# An antibody Fv against nitrate reductase

The target was nitrate reductase from Pseudomonadota, possibly a single domain of it: MLKTTSRNAGKIEAVRQIKDWTRERFGLDDEVPVMVAEVACGLPGCPPIETIVTFWTAPETRHAFKAFKPATDVTVDDLPPSWMKNAIISDRDDLSCC

The starting Fv, with each chain numbered sequentially, was: VH: EVQLVESGGGLVQPGGSLRLSCSASGFTVNDSNMHWVRQVPGKGLVWISFTGPGGSNTAYADSVRGRFIISRDNAKNTLYLEMNNLRGEDTAVYYCARSGLGTEDWGQGTLVTVSS VL: DIQLTQSPDSLAVSLGERATINCKSSQSVYFDKMGQNMLNWYQQRPGQPPRLLIHWAKRRASGVPDRFSGSGFGTDFTLTITSLQAEDVAIYYCQQRLSSPYTFGQGTKLEIK

Co-folded model of the target and the binder:
């Protein structure tokens, strides 16, 4: 119980931090949702958990990037630099890991 | 300072072609969401076409799909609208516009008249 | 396609008074991925291109006086102009930006009574 609650609090805080970093890096309004999800990968040679970050700047413009680590291990240096904002536009579901 | 200047309008016969230009300064066209919007004199605004950064998510109104082509020249920082098989209902002032977060920049428009 | 219907088609309002313009969409323009209603308001003065007044239904664009305000959610939206001034004589349009074609309302002409 306490370990599960403490682990969830740590993940919740890490996710919040990634959202804050993403908004600052890419100049997003505070009210724009940033979605952060962990994705399991079972492929050999891949990290078992990857973090995917997704946000929209318009209904037709979806941005996404990955960090190849759990959300709790993500640092601000794992984010793409601000000049890559248009390079991370994706209008397809990315089902692959790694 | 952001500026958009449309050119290339004029008188053309039905079935003819024109290419409109939108010269931009103060921003990079290829990094921007760009639109064409037209307005028949005395009438309302009608959206025509959109192209996103790098040419992403290009779209057209049904009334122009297959006849109009939106494109850009990155070296000249210029947006184009190639208009083919023109019809009388295409007579309008054509505006280019840049959409940003909470901002939009519009040109002054260029008149296209399609008449025999 | 999402249809936008404005009301009234025209109105005349005395200087210093309040003007209210409505826009109704045929389907919701709320985009949950951004948490915003994708509805813009524009002003077009005679002989000029349109000017963005309001985006996301209620956020004023840069340089727009605070006498302009937007409200609404989903399908029903309102532009309110308080303390009407002579330079506010224009045609006002709503536009949805949720899905292409990015349709406009038919326009509302505002005149001084």
């Amino acid at each position: 119980m306490l370990k599960t609650t403490s682990r969830n609090a740590g993940k919740i805080e890490a996710v919040r931090q990634i959202k804050d970093w993403t908004r600052e890096r890419f100049g997003l309004d505070d009210e724009v949702p940033v979605m952060v999800a962990e994705v399991a990968c079972g492929l050999p040679g891949c990290p078992p958990i990857e973090t995917i970050v997704t946000f929209w700047t318009a209904p037709e413009t979806r941005h996404a990037f990955k960090a190849f680590k759990p959300a709790t291990d993500v640092t601000v240096d794992d984010l793409p630099p601000s000049w890559m904002k248009n390079a991370i536009i994706s209008d397809r579901d990315d089902l692959s890991c790694c | 300072e952001v500026q958009l200047v449309e050119s290339g309008g004029g008188l053309v016969q039905p079935g003819g072609s024109l290419r409109l230009s939108c010269s931009a300064s103060g921003f990079t066209v290829n990094d921007s969401n760009m639109h064409w919007v037209r307005q028949v004199p005395g009438k309302g605004l009608v959206w025509i076409s959109f192209t996103g950064p790098g040419g992403s998510n290009t779209a057209y109104a049904d009334s122009v799909r297959g006849r109009f082509i939106i494109s850009r020249d990155n070296a000249k920082n210029t947006l184009y609208l190639e208009m083919n098989n023109l019809r009388g209902e295409d007579t309008a002032v054509y505006y280019c516009a840049r959409s940003g977060l909470g901002t939009e920049d519009w040109g002054q428009g260029t008149l296209v008249t399609v008449s025999s | 396609d999402i249809q936008l219907t404005q009301s009234p088609d025209s109105l005349a309002v005395s200087l210093g008074e309040r003007a209210t313009i409505n826009c109704k969409s045929s389907q919701s323009v709320y985009f949950d991925k951004m948490g915003q209603n994708m509805l813009n308001w524009y002003q077009q003065r005679p002989g000029q291109p349109p000017r963005l007044l309001i985006h996301w239904a209620k956020r004023r664009a840069s340089g727009v006086p605070d006498r302009f305000s937007g409200s609404g959610f989903g399908t029903d939206f309102t532009l309110t102009i308080t303390s009407l001034q002579a330079e506010d004589v224009a045609i006002y349009y709503c536009q949805q930006r949720l899905s292409s074609p990015y349709t406009f309302g038919q326009g509302t002409k505002l005149e001084i009574k």

None of these binders was made or assayed; all structures and binding effects are predictions.

## The light-chain loops and heavy-chain CDR-H1

The first mutant combined light-chain W56→K and R97→K. The tryptophan had rested against target D29 and V32, while the arginine had grazed target P59 and E60. Once these edits were introduced, the Fv became a weaker predicted binder. K56 found no steady partner, K97 only brushed target P59, and heavy-chain D31 lost its backbone hydrogen bond to target N86. A flexible lysine probably replaced the broad ring poorly, although neither edit was tried alone.

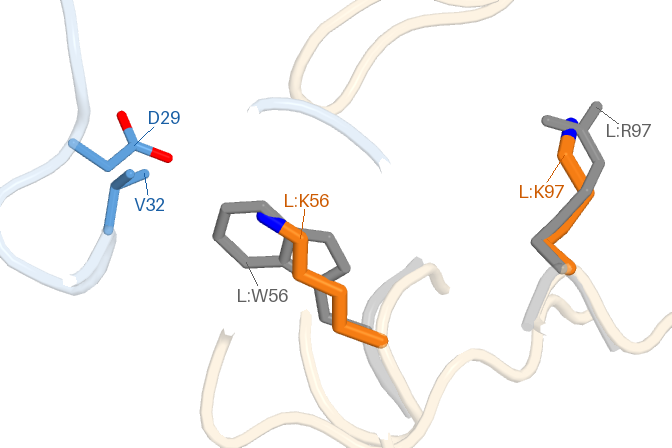
Light-chain W56→K and R97→K with target D29 and V32; old side chains are gray, new ones orange and target residues blue. Only one of the repeated predictions is pictured each time, with dashes for its possible hydrogen bonds; the text counts only contacts that most of the models share.

Heavy-chain D31→N was paired with light-chain F31→M. D31 had made the backbone hydrogen bond to target N86, and F31 had lain against target W56 and P59. Predicted affinity following these edits turned out far lower. The complex could not be modelled with confidence, so no contacts explained the loss or divided it between the edits.

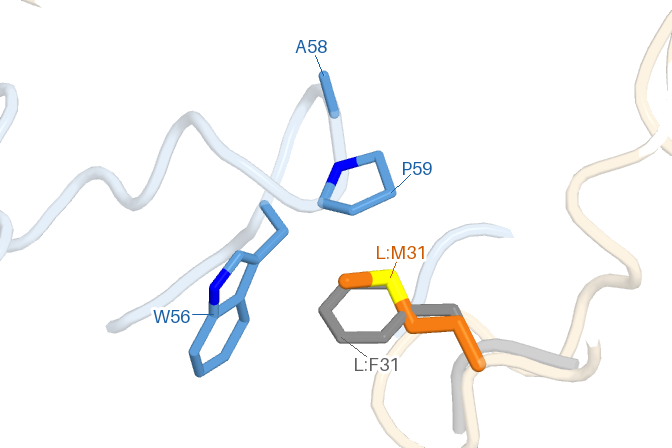
Light-chain F31→M, laid onto the earlier design's pose, with target W56, A58 and P59.

Light-chain M34→I changed a residue that had stretched across target W56, T57 and A58. Computed affinity was greatly diminished versus the running best, still the starting design. No reliable binding position emerged. Isoleucine is also hydrophobic but branches near the backbone, so the site may have needed methionine's slender, flexible shape.

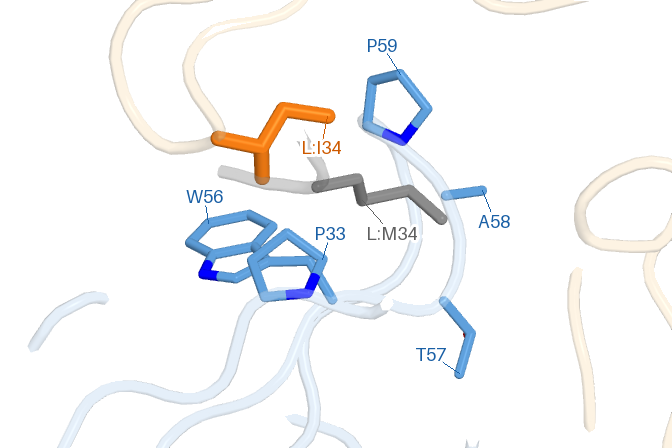
Light-chain M34→I with target P33, W56, T57, A58 and P59.

Light-chain K33→A shortened a side chain that had leaned on target W56. With this edit, the predicted verdict for binding was impairment. Alanine still touched the tryptophan, but the long hydrocarbon stem of lysine may have covered it better, or its charge may have suited the acidic target surface.

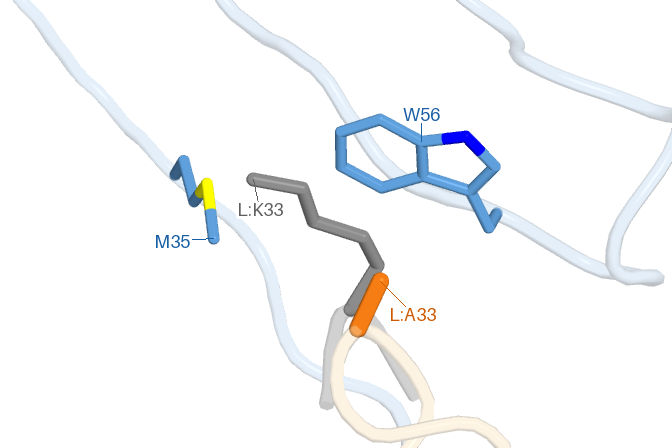
Light-chain K33→A with target M35 and W56.

Heavy-chain N33→Q lengthened an amide side chain that had just reached target T61. The mutant showed improved predicted binding and became the running best. Q33 lightly touched target A58 and E60, and heavy-chain S56 settled against target I89. The extra methylene may have adjusted how the heavy chain sat, though such faint contacts explained little.

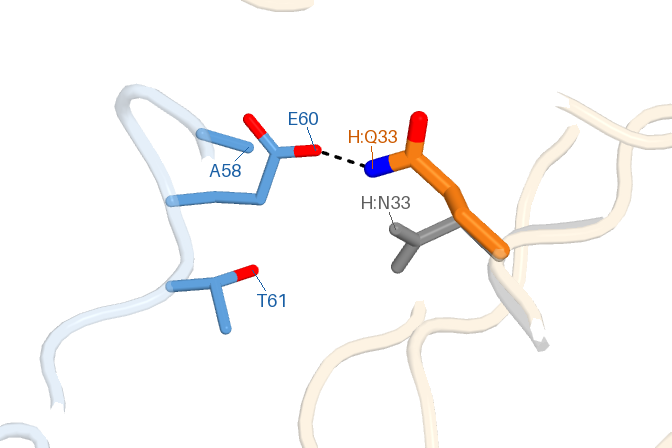
Heavy-chain N33→Q with target A58, E60 and T61.

## Around target P59 and E60

With heavy-chain Q33 carried forward, light-chain F31→L replaced the ring that had lain against target W56 and P59. Where this edit was made, modelled affinity fell steeply. The Fv had no dependable placement on the target. As a lone edit, it suggested that an aliphatic side chain could not replace a flat aromatic face against tryptophan and proline.

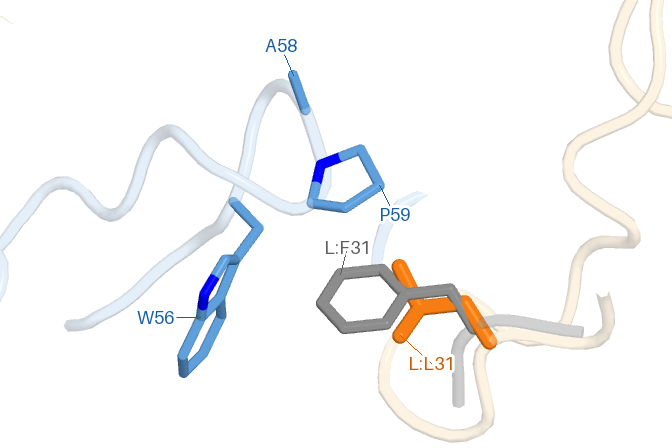
Light-chain F31→L, laid onto the earlier design's pose, with target W56, A58 and P59.

Light-chain L98→I altered another neighbour of target P59. Once it was introduced, the Fv was predicted to bind about as tightly as before, and the edit was not kept. Isoleucine met the proline as leucine had, so this contact apparently tolerated a shift in branching.

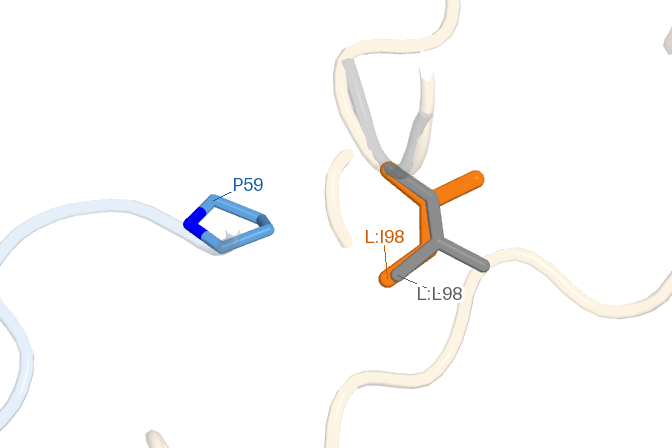
Light-chain L98→I with target P59.

Heavy-chain D31→T came with light-chain Y102→T. In the running best, D31 only skimmed target N86, whereas Y102 hydrogen-bonded to target E60. Computed affinity following the pair turned out much lower. T31 still skimmed the asparagine, but T102 had no stable contact, and heavy-chain S56 left target I89. Threonine was probably too short to reach the glutamate, a plausible cause of the loss that no single edit confirmed.

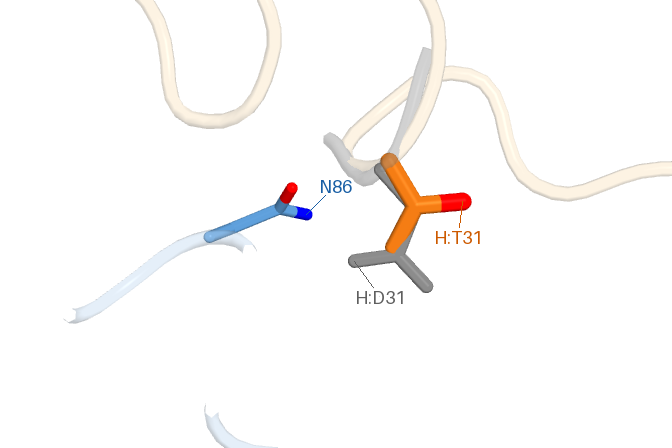
Heavy-chain D31→T with target N86.

## Target D29 and the surface around target W56

Heavy-chain L101→Y was combined with light-chain R59→K. The leucine had grazed target G27, and the arginine had formed salt bridges with target D29 and E31. Predicted affinity was roughly retained from the running best, which stayed in place. Y101 lay against target L28 and D29 and hydrogen-bonded to the latter's backbone. K59 kept only faint contact with the acids, and heavy-chain S56 lost target I89. Gains and losses may have cancelled.

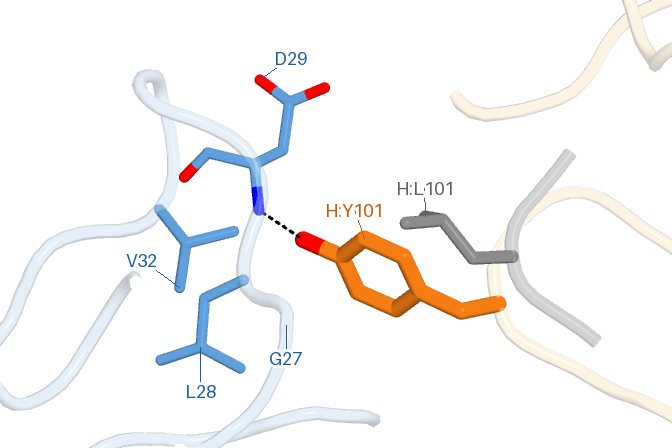
Heavy-chain L101→Y with target G27, L28, D29 and V32.

Light-chain K33→V and M34→L changed adjacent residues that had both covered target W56, the methionine also reaching target T57 and A58. With these edits, the computed verdict was severe impairment. No trustworthy complex was obtained. The result fitted the earlier hints that both positions preferred long, unbranched side chains, without showing which mattered more.

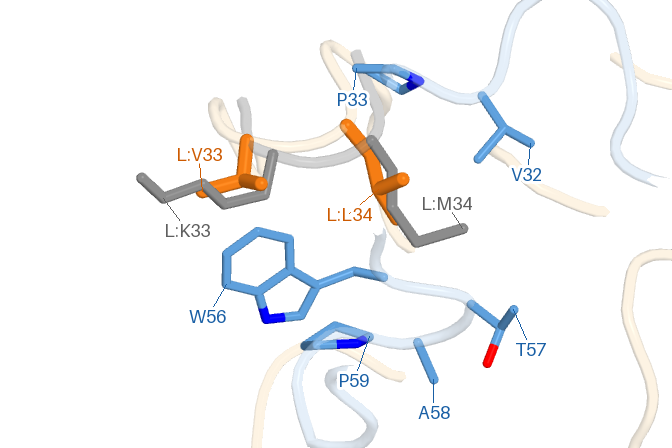
Light-chain M34→L and K33→V with target V32, P33, W56, T57, A58 and P59.

Light-chain F31→V put a small, branched side chain where the ring had met target W56 and P59. This mutant showed sharply reduced predicted binding. Its position on the target was uncertain, as with methionine and leucine here, strengthening the inference that the aromatic ring mattered.

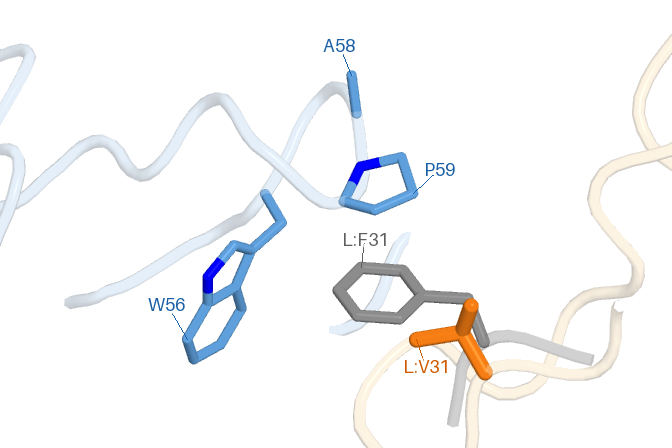
Light-chain F31→V with target W56, A58 and P59.

## Heavy-chain CDR-H2 and the target's carboxylates

Heavy-chain N57→K was paired with light-chain R97→Y. N57 had rested on target E60 and hydrogen-bonded to its backbone, while R97 had brushed target P59. Where these edits were made, expected affinity was approximately preserved, and the mutant was set aside. K57 stayed against the glutamate without the hydrogen bond, Y97 remained marginal, and heavy-chain D31 gained a hydrogen bond to target N86. The exchange of polar contacts may have been about even.

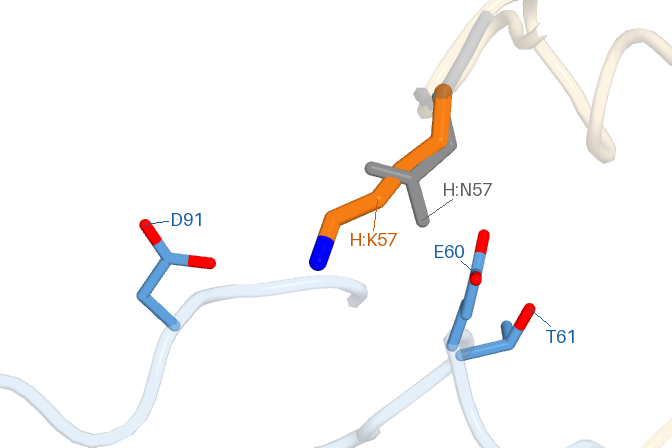
Heavy-chain N57→K with target E60, T61 and D91.

Heavy-chain N57→K, beside target E60, next appeared with light-chain Q36→K, which replaced a glutamine hydrogen-bonded to target E31. Once both were introduced, the Fv became a tighter predicted binder and the new running best. K36 formed a salt bridge with target E31, and K57 formed one with target D91 while still touching target E60. Heavy-chain N30 and D31 gained hydrogen bonds to target N86, and light-chain W56 met target E31. Pairing lysines with carboxylates probably helped, but neither edit could be credited alone.

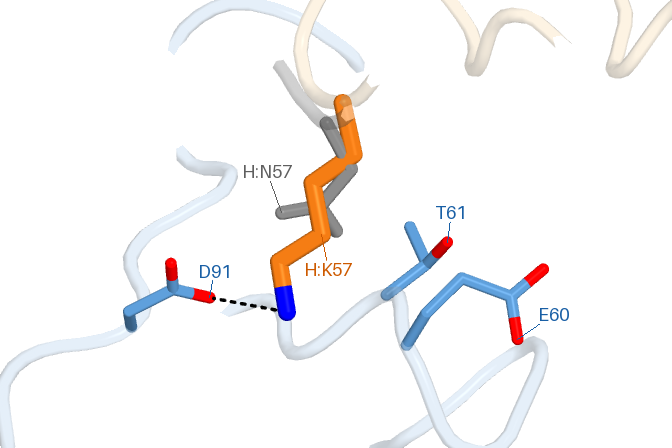
Heavy-chain N57→K in this mutant, with target E60, T61 and D91.

## Heavy-chain CDR-H3 and its surroundings

With both lysines carried forward, heavy-chain S32→N and L101→V were made together. S32 had no steady target contact, and L101 by now lay against target D29 and V32. Predicted affinity following these edits turned out higher, and both entered the running best. N32 also lacked a steady contact, while V101 retained only target D29. The contacts did not explain the gain.

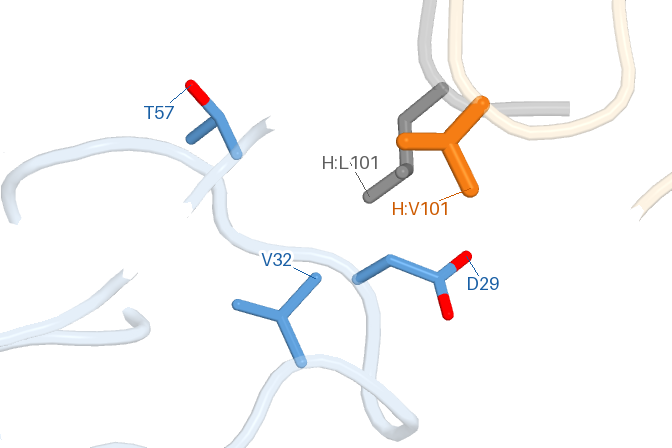
Heavy-chain L101→V with target D29, V32 and T57.

Heavy-chain V101→Y and light-chain R59→K changed the valine resting on target D29 and the arginine bridging target D29 and E31. Modelled affinity was diminished versus the running best. Y101 touched target D29 and V32 and hydrogen-bonded to the aspartate's backbone, while K59 kept a salt bridge only to that aspartate. Lysine's compact charged tip may have spanned the acids less well than arginine's broad one, but the tyrosine could also have been responsible.

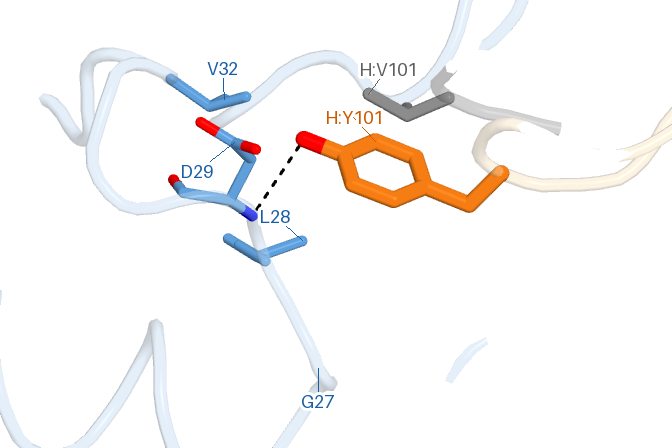
Heavy-chain V101→Y with target G27, L28, D29 and V32.

Heavy-chain V101→Y was then made alone, again replacing the valine on target D29. With this edit, the predicted verdict was impairment. The tyrosine spread over target D29, V32 and T57, so wider contact brought no benefit. Fitting the bulky ring may have strained the loop or shielded the aspartate from water.

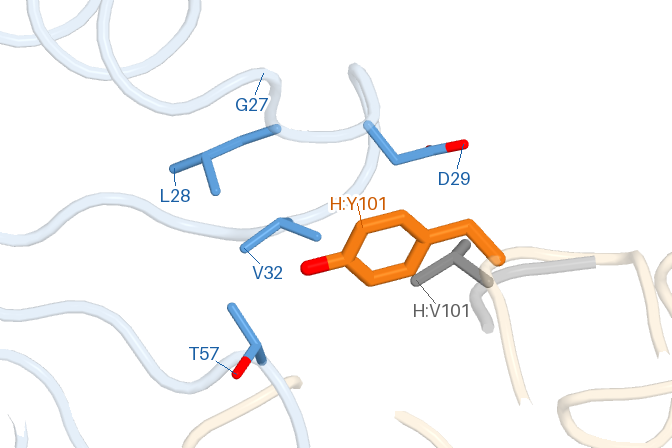
Heavy-chain V101→Y with target G27, L28, D29, V32 and T57.

Heavy-chain G52→L accompanied the same V101→Y edit beside target D29; the glycine had no steady partner. The mutant showed reduced computed binding. L52 reached target E60, and Y101 covered target L28, D29, V32 and T57, with a hydrogen bond to the aspartate's backbone. Heavy-chain P53 gained contact with target N86, and light-chain W56 with target D29. However, heavy-chain S56, heavy-chain K57 and light-chain K36 lost their packing against target I89, E60 and E31, respectively. The added bulk seemed to unsettle the existing fit.

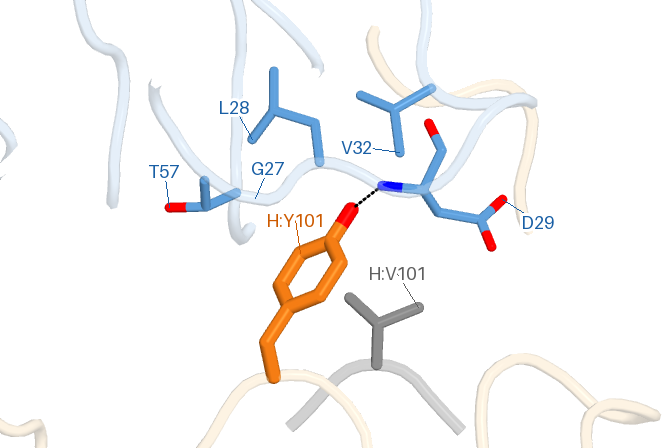
Heavy-chain V101→Y in this mutant, with target G27, L28, D29, V32 and T57.

Heavy-chain T103→F, at a position without steady target contact, was combined with light-chain R59→K, at the bridge to target D29 and E31. Where these edits were made, predicted affinity dropped. F103 found no partner, and K59 kept its salt bridges. Heavy-chain Q33 gained packing against target E60, as did light-chain W56 against target D29 and V32, while heavy-chain S56 and V101 lost target I89 and D29, respectively. Broken salt bridges could not account for this loss, and its cause remained unclear.

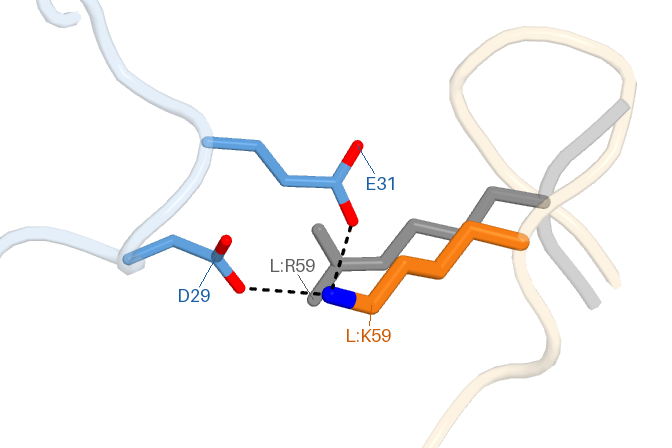
Light-chain R59→K with target D29 and E31.

## The interface as a whole

The best design carried heavy-chain S32→N, N33→Q, N57→K and L101→V with light-chain Q36→K. It was predicted to bind far better than the starting Fv, and its interface was modelled with confidence.

Its sequence was: VH: EVQLVESGGGLVQPGGSLRLSCSASGFTVNDNQMHWVRQVPGKGLVWISFTGPGGSKTAYADSVRGRFIISRDNAKNTLYLEMNNLRGEDTAVYYCARSGVGTEDWGQGTLVTVSS VL: DIQLTQSPDSLAVSLGERATINCKSSQSVYFDKMGKNMLNWYQQRPGQPPRLLIHWAKRRASGVPDRFSGSGFGTDFTLTITSLQAEDVAIYYCQQRLSSPYTFGQGTKLEIK

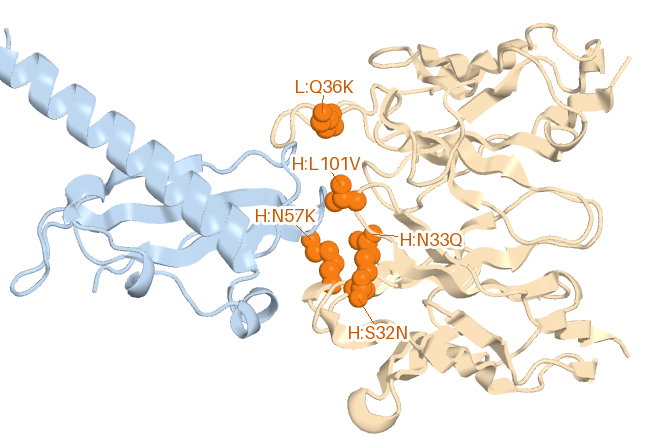
The final complex, with the target pale blue, the binder pale orange and side chains that differ from the start as orange spheres.

The predictions favored a closely fitted nonpolar contact over target W56 to P59: an aromatic ring at light-chain 31, a flexible methionine at light-chain 34 and a long lysine at light-chain 33. Light-chain M38 and L98 completed the contact with the proline, and the latter position also accepted isoleucine.

Around that patch, they favored positive charges and hydrogen-bonding groups facing the target's acids. Light-chain K36 met target E31, light-chain R59 bridged target D29 and E31, and heavy-chain K57 reached target D91. Light-chain Y102 and heavy-chain Q33 hydrogen-bonded to target E60, while heavy-chain N30 and D31 held target N86 and heavy-chain S56 rested on target I89.

The predictions argued against aliphatic replacements for light-chain F31, branching at light-chain 34, shortening light-chain K33, and tyrosine in place of the compact heavy-chain V101. Less certainly, since the evidence came from paired edits, they favored leaving light-chain W56, R59 and Y102 intact.